# Point mutations in a nanobody against a Tsi6 domain-containing protein

The target was a Tsi6 domain-containing protein from Polyangium, possibly a single domain of it.

Target sequence: MNRPIDSRKEFLEVLEQTRIEAEARFQRAPRSALYESIARQLAAMQSMTESGRTPTEDERESITIGLLAARELEPAQDPDLVDFIERLHELNGYFTAWPPN

Starting nanobody, numbered sequentially along the chain: EVQLLESGGGLVQPGGSLRLSCAASGFTFSDYFMSWVRQAPGKGPEWVSGITPSGGNTYYARSVEGRFTISRDNSKNTLYLQMNSLRAEDTAVYYCAKARGSFPVFGPYGVDHRGQGTLVTVSS

Co-folded model of the target and the binder:
């Protein structure tokens, strides 16, 4: 069972790992608009939080990786995909809430 | 303390309709993104629908889009789910869920409270 992201350091680590996985999934399915969008949004989240910057309200609203997971990837049975989906939800939630340091 | 109280569940035939309500208290209801999550017997929780604080945007899982309508009445601190064309696979306990803030969340993560749930049984 995945533990919730509870720090900005952990957020950035999970974000980078998840971005790499999203890009790998896109490479295996290069016509997938879904994985292309997920990979681009994860990269954007890195840029939006660069050097510890707080994302703006518009930037938070532009991120839809949780919606894409809920609508396009769920339900899932493959354990690796389930783990990927859970990470997308945790990243979206943390990014949207952007808890204090 | 945050309280969410779901009601309106029951037994219904396939093709039928139900309207769920969620009475909210203990927080400023109109400031928060709200959602419905369901859990079928023996399965994990499944996000169903969500709605922005103003009600201006609504979101649906693919499995319910076109059949379910989420709405809210901020003057009554109440969240609603109109469920039409019910199917056996809609059988679940339905939970009203409060997000941590105003921004959309689309799964069980990012929810900080949910109620005890209301059971919907669609007979097959």
């Amino acid at each position: 069972m995945n533990r919730p992201i509870d720090s900005r350091k952990e957020f950035l680590e999970v974000l980078e790992q998840t971005r790499i996985e999203a890009e790998a999934r896109f490479q295996r399915a290069p016509r997938s608009a879904l994985y292309e969008s997920i990979a681009r949004q994860l990269a954007a989240m890195q840029s939006m939080t660069e050097s510890g910057r707080t994302p703006t309200e518009d930037e938070r609203e532009s991120i839809t990786i949780g919606l894409l997971a809920a609508r396009e990837l769920e339900p899932a049975q493959d354990p690796d995909l389930v783990d990927f989906i859970e990470r997308l939800h945790e990243l979206n939630g943390y990014f949207t809430a952007w808890p204090p340091n | 303390e945050v309280q969410l109280l779901e009601s309106g569940g029951g037994l219904v035939q396939p093709g039928g309709s139900l309207r769920l309500s969620c009475a909210a208290s203990g927080f400023t209801f109109s400031d928060y993104f709200m959602s419905w999550v369901r859990q079928a017997p023996g399965k994990g929780p499944e996000w169903v629908s969500g709605i922005t604080p103003s009600g201006g945007n609504t979101y649906y899982a693919r499995s319910v889009e076109g059949r379910f309508t989420i709405s809210r009445d901020n003057s009554k601190n109440t969240l609603y789910l109109q469920m039409n064309s019910l199917r056996a696979e809609d059988t679940a306990v339905y939970y009203c869920a409060k997000a941590r803030g105003s921004f959309p969340v689309f799964g069980p993560y990012g929810v900080d409270h949910r109620g005890q749930g209301t059971l919907v049984t669609v007979s097959s």

All structures and binding outcomes described here were predicted by computation, and none was measured.

1. The Tyr109Gln mutant was predicted to bind better than the starting nanobody. In the binder's CDR3 loop, Tyr109 had rested against target Glu86, His89 and Glu90, and glutamine kept the contacts with His89 and Glu90. A smaller, flexible, polar side chain may have suited this acidic patch better than an aromatic ring. The mutant became the best design so far.

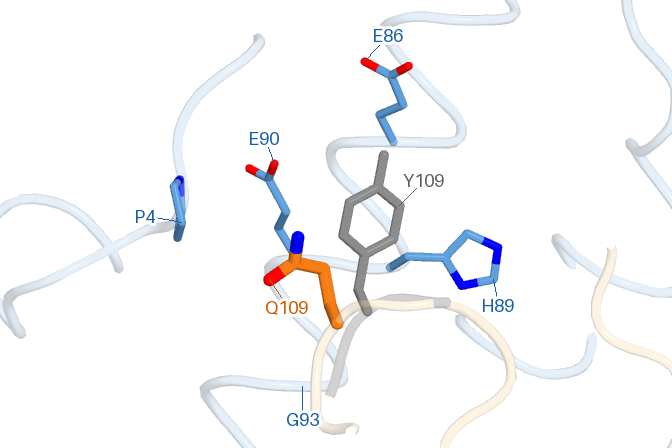
Tyr109Gln near target Glu86, His89 and Glu90, with the old side chain in gray, the new one in orange and target residues in blue. The close-ups each come from a single predicted structure, whose polar contacts are dashed; some don't hold up in repeat predictions, and the text doesn't count them.

2. Adding Gly110Leu left predicted binding about the same, and the mutation was not kept. Gly110 had only grazed target Gly93, whereas leucine reached His89 and Glu90, and the backbone of binder Gly107 gained a hydrogen bond to His89. In exchange, binder Gln109 lost its contacts and binder Pro104 its backbone hydrogen bond to target Asn92, so gains and losses may have cancelled.

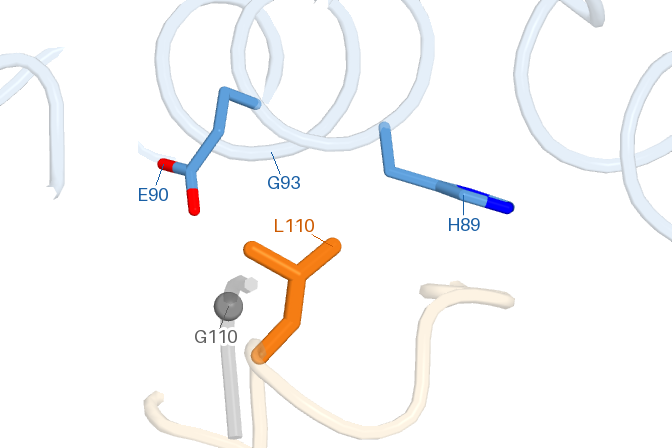
Gly110Leu beside target His89, Glu90 and Gly93.

3. Tyr59Leu, in CDR2, scored far below the best design so far. Leucine lay against target Leu67 as tyrosine had, although binder Gln109 lost contact with target His89. These modest changes did not readily explain so large a drop.

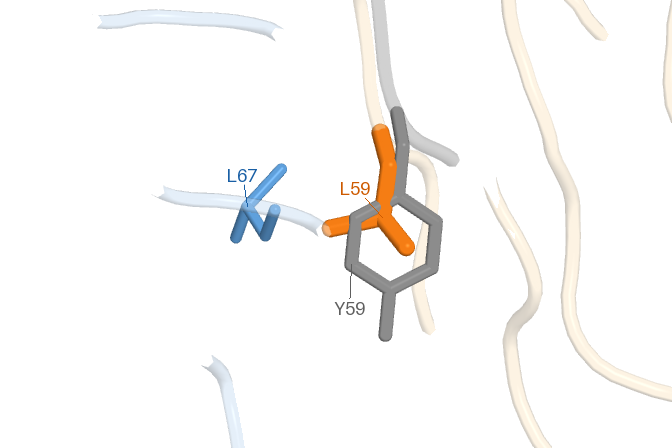
Tyr59Leu beside target Leu67.

4. Pro104Tyr was computed to be highly unfavorable. The backbone of this CDR3 proline had formed a hydrogen bond with target Asn92, but the mutant could not be placed reliably on the target. Proline restricts backbone rotation, and its replacement may have cost the loop a useful shape.

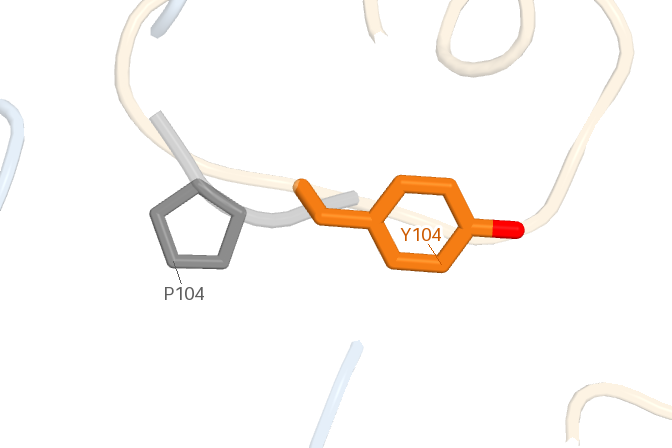
Pro104Tyr, with no target residue near enough to be drawn.

5. The Val105Pro mutant was expected to be a much weaker binder. Val105 had made only light contact with target Asn92 and Thr96, yet with proline there the binding mode became uncertain. This suggested that the position mattered more for the conformation of CDR3 than for direct contact.

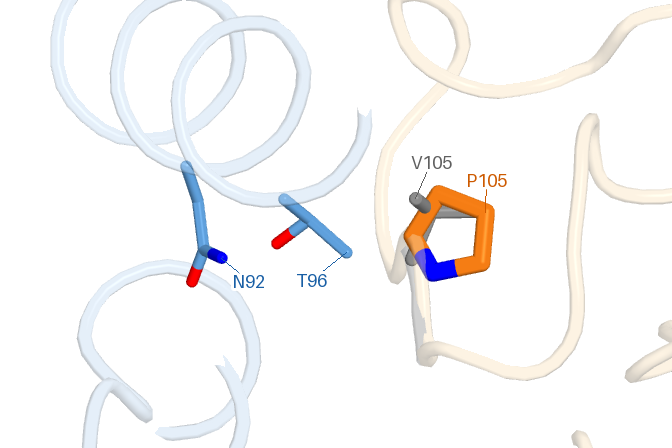
Val105Pro with target Asn92 and Thr96.

6. Pro104Ser was predicted to bind worse than the best design so far. Serine preserved the backbone hydrogen bond to target Asn92, so that contact did not account for the loss. Since both a small and a large replacement were unfavorable, the rigidity of proline was plausibly what counted.

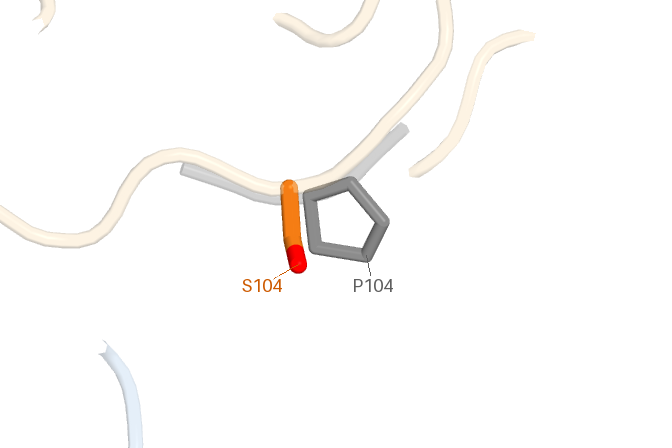
The Pro104Ser site on the binder, shown without target residues.

7. Phe106Asn was predicted to be severely damaging. The CDR3 phenylalanine had lain against Gly66 and Leu67 on a target helix, and no dependable arrangement of the complex emerged with asparagine. Glycine leaves an open patch on a helix that a flat ring can cover, and a short polar amide was probably a poor substitute.

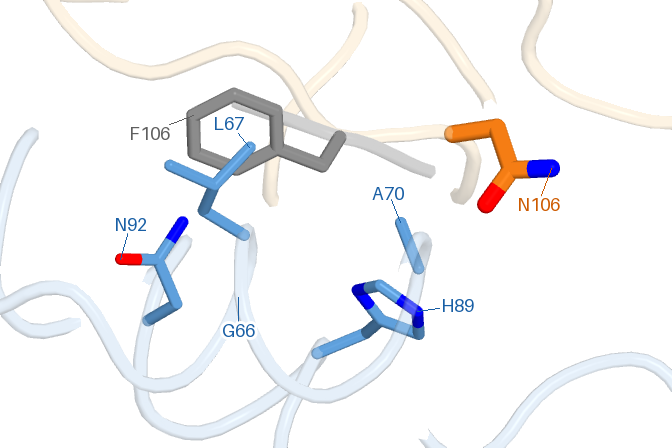
Phe106Asn laid onto the earlier design's pose, with target Gly66, Leu67, Ala70, His89 and Asn92.

8. The Val105Leu mutant scored below the best design so far. Valine's light contacts with target Asn92 and Thr96 gave way to no consistent contact, and the backbone hydrogen bond from binder Pro104 to Asn92 disappeared. Although both residues are hydrophobic, valine branches closer to the backbone, which may have helped to set the course of the loop.

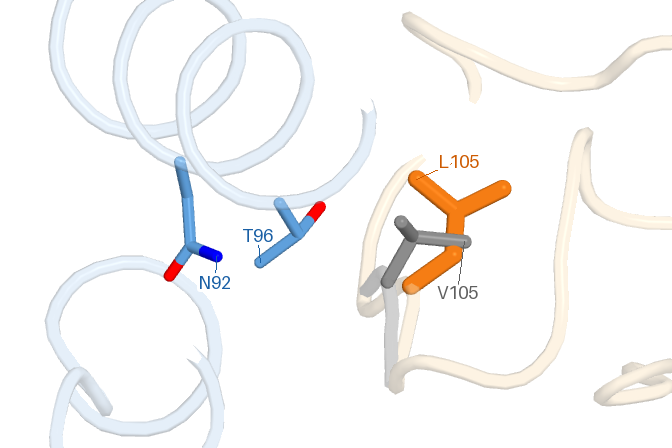
Val105Leu with target Asn92 and Thr96.

9. Val105Gln was computed to be unfavorable. Glutamine formed a hydrogen bond to target Thr96, which valine had only brushed, and the backbone of binder Gly107 gained one to target His89. The contacts did not explain the outcome, although hydrogen bonds at an interface replace bonds to water and need not bring a net gain.

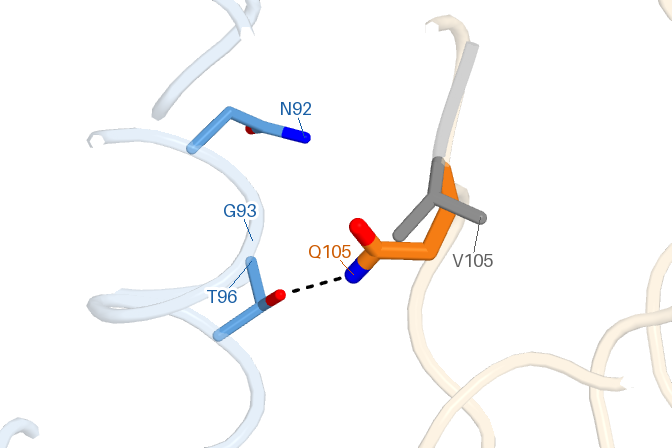
Val105Gln near target Asn92, Gly93 and Thr96.

10. With Phe103Arg, the nanobody was expected to be a weaker binder. The CDR3 phenylalanine had nestled among target Glu57, Arg60, Glu61 and Thr96. Arginine made a salt bridge with Glu57 and still touched Arg60 and Thr96, but it lost Glu61 and brought its positive charge close to that of Arg60. Repulsion and the loss of the ring probably outweighed the salt bridge.

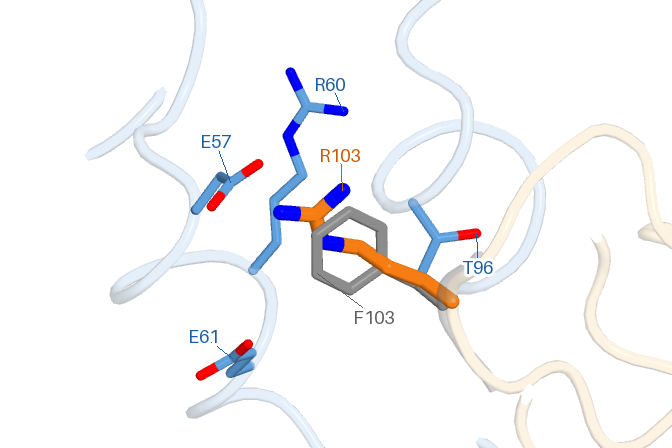
Phe103Arg among target Glu57, Arg60, Glu61 and Thr96.

11. The Phe106Met mutant was predicted to bind much worse. Methionine retained the contacts with target Gly66 and Leu67 and also reached Ala70, so no missing contact accounted for the result. Taken with the asparagine mutant, this suggested that the site required the flat, rigid ring of phenylalanine as well as its hydrophobicity.

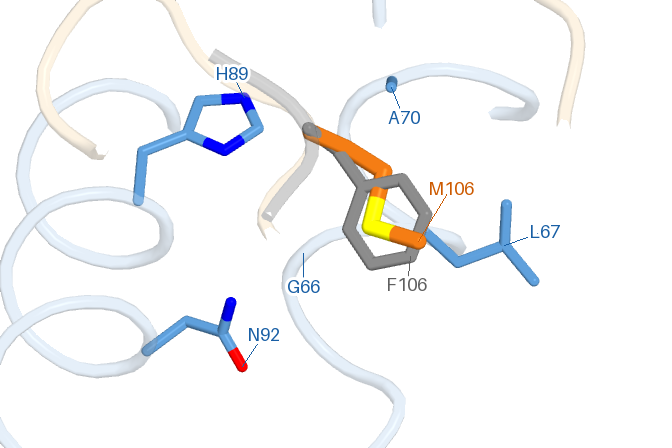
Phe106Met with target Gly66, Leu67, Ala70, His89 and Asn92.

12. Tyr59Ile was computed to be strongly unfavorable. Tyrosine had leaned on target Leu67, whereas the mutant complex was too uncertain for contacts to be assigned. Neither branched aliphatic residue had stood in for tyrosine, pointing to a possible role for its ring or hydroxyl group.

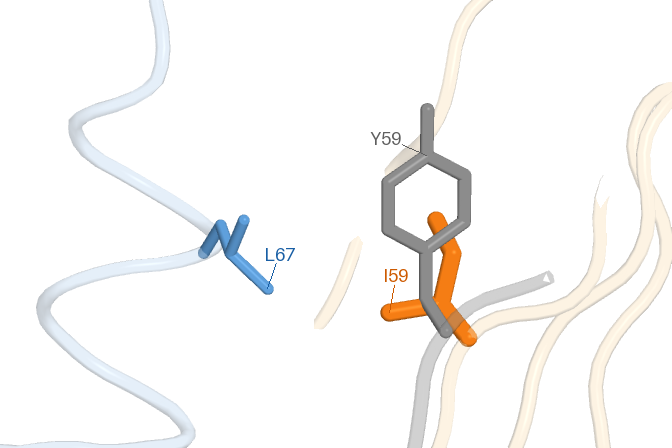
Tyr59Ile with target Leu67.

13. Gln109Gly scored above the best design so far. Glutamine had pressed against target His89 and Glu90, while glycine only skimmed these residues and Gly93. Because direct contact diminished, the benefit may have come from relieving crowding beside the target helix, or from a backbone turn that glycine adopts easily. Gly109 replaced Gln109 in the design carried forward.

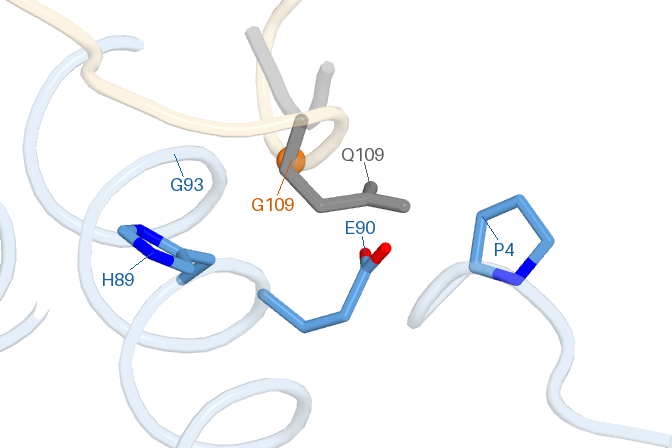
Gln109Gly near target Pro4, His89, Glu90 and Gly93.

14. On the Gly109 background, Gly110Leu was predicted to be very damaging. Leucine again exchanged a glancing contact with target Gly93 for contacts with His89 and Glu90, and the backbone of binder Gly107 bonded to His89. However, binder Arg100 parted from target Ala97, and binder Pro104 lost its hydrogen bond to target Asn92. The same mutation had been tolerated beside Gln109, so its predicted effect depended on its neighbor.

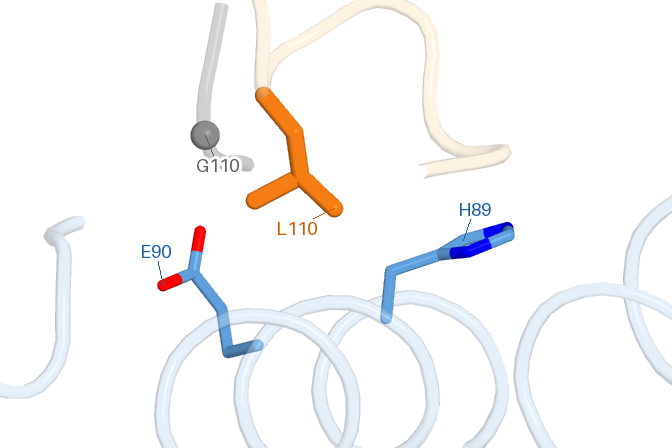
Gly110Leu with target His89 and Glu90, the old binder laid onto the new pose.

15. Val105Tyr was expected to give a weaker binder. Valine had lightly touched target Asn92, Gly93 and Thr96, whereas tyrosine settled against His89 and Gly93, and the backbone of binder Gly107 bonded to His89. Meanwhile, binder Arg100, Phe103 and Pro104 lost their respective interactions with target Ala97, Glu61 and Asn92. Like the other replacements of valine, tyrosine may have disturbed the fit of the loop.

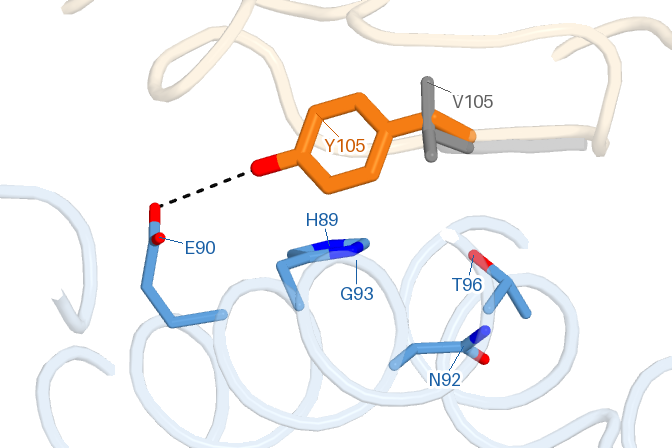
Val105Tyr among target His89, Glu90, Asn92, Gly93 and Thr96.

16. The Gly109Leu mutant scored far below the best design so far. Glycine had sat just within reach of target His89, Glu90 and Gly93, but leucine found no lasting contact. Together with the tyrosine and glutamine results, this suggested that a bulky, largely nonpolar side chain was ill suited to this position beside a polar surface.

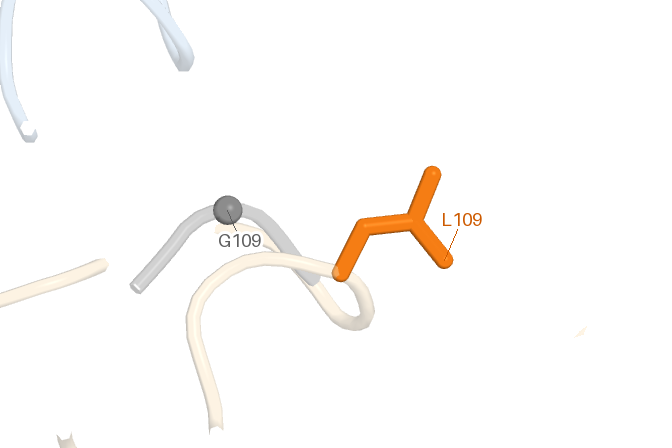
Gly109Leu, with the old binder laid onto the new pose and no target residue drawn.

17. For Gly107Tyr, much worse binding was predicted. Glycine had made only marginal contact with target His89, while tyrosine lay against His89 and Glu90 and formed a hydrogen bond to Glu90. Elsewhere, binder Arg100 lost target Ala97, and binder Phe103 lost target Glu57 and Glu61. Making room for the ring seemingly shifted the earlier part of CDR3 out of position.

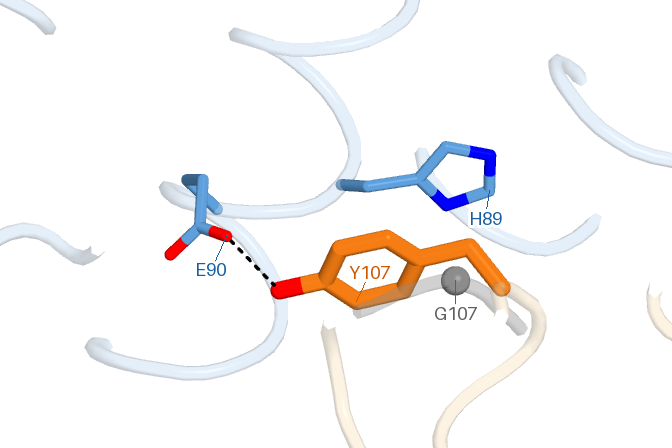
Gly107Tyr beside target His89 and Glu90.

18. Phe106Ile was computed to be very unfavorable. Where phenylalanine had covered target Gly66 and Leu67, isoleucine yielded no trustworthy model of the complex. As with asparagine and methionine, the likeliest reason was the loss of a broad aromatic face against the helix.

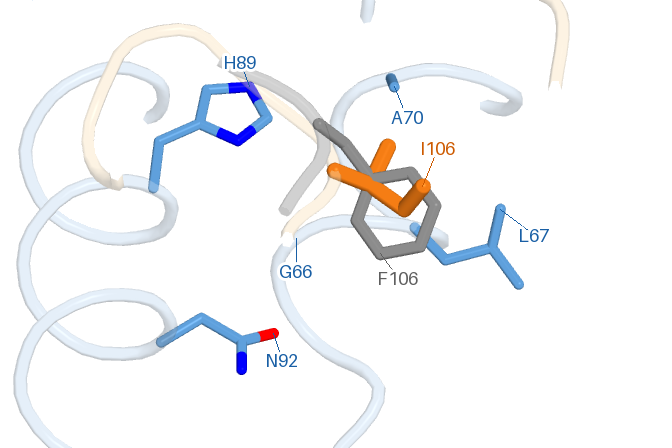
Phe106Ile with target Gly66, Leu67, Ala70, His89 and Asn92.

19. Ser102Arg was predicted to be advantageous and was kept. The CDR3 serine had no regular partner on the target, whereas arginine formed salt bridges with target Glu57 and Glu61. Its long, positively charged side chain probably complemented this acidic patch. Unlike Phe103Arg, the mutation supplied that charge while leaving the neighboring aromatic ring in place.

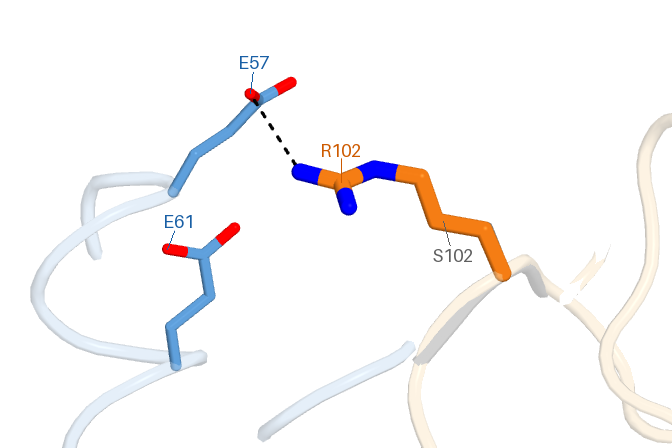
Ser102Arg beside target Glu57 and Glu61.

The best design overall was Ser102Arg/Tyr109Gly. It was predicted to bind far better than the starting nanobody, and its interface was modelled with confidence.

Final sequence: EVQLLESGGGLVQPGGSLRLSCAASGFTFSDYFMSWVRQAPGKGPEWVSGITPSGGNTYYARSVEGRFTISRDNSKNTLYLQMNSLRAEDTAVYYCAKARGRFPVFGPGGVDHRGQGTLVTVSS

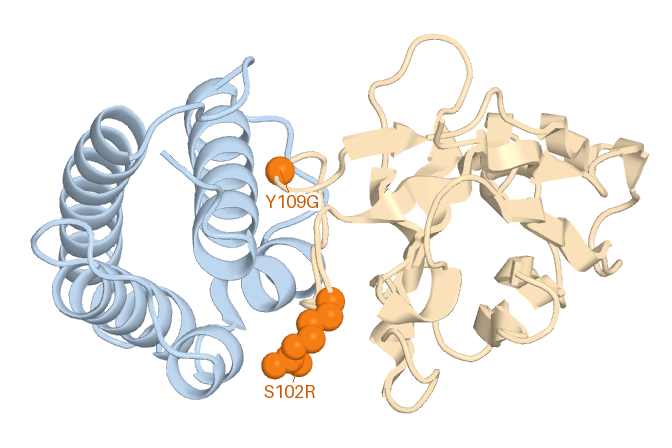
The whole final complex, with the target in pale blue, the binder in pale orange and the changes from the start, Ser102Arg/Tyr109Gly, as orange spheres.

In the final model, both the framework and CDR3 carried the interface. Framework Trp47 rested on target Ala70, the Tyr60 backbone formed a hydrogen bond to target Arg71, and binder Glu65 and Arg62 made salt bridges with target Arg71 and Glu72, respectively. Arg62 also bonded to the backbone of Arg71, despite their like charges. In CDR3, Arg100 lay against target Ala97 and Pro99. None of these binder positions was varied, so their preferences remained untested.

Elsewhere in CDR3, the predictions favored arginine at 102 to pair with target Glu57 and Glu61, phenylalanine at 103 against target Glu57, Arg60, Glu61 and Thr96, and phenylalanine at 106 over target Gly66, Leu67 and Ala70. Around these, they favored residues that probably shaped the loop or gave it room: proline at 104, whose backbone bonded to target Asn92, valine at 105, and glycine at 107, 109 and 110. They also favored keeping binder Tyr59, although it was not among the clear contacts of the final model.

The predictions argued against nonaromatic residues at binder positions 59 and 106, a positive charge at 103 beside target Arg60, replacement of Pro104 or Val105, and bulky side chains at the three glycine positions. In particular, they did not reward new contacts with target His89 and Glu90 that came at the expense of existing CDR3 interactions.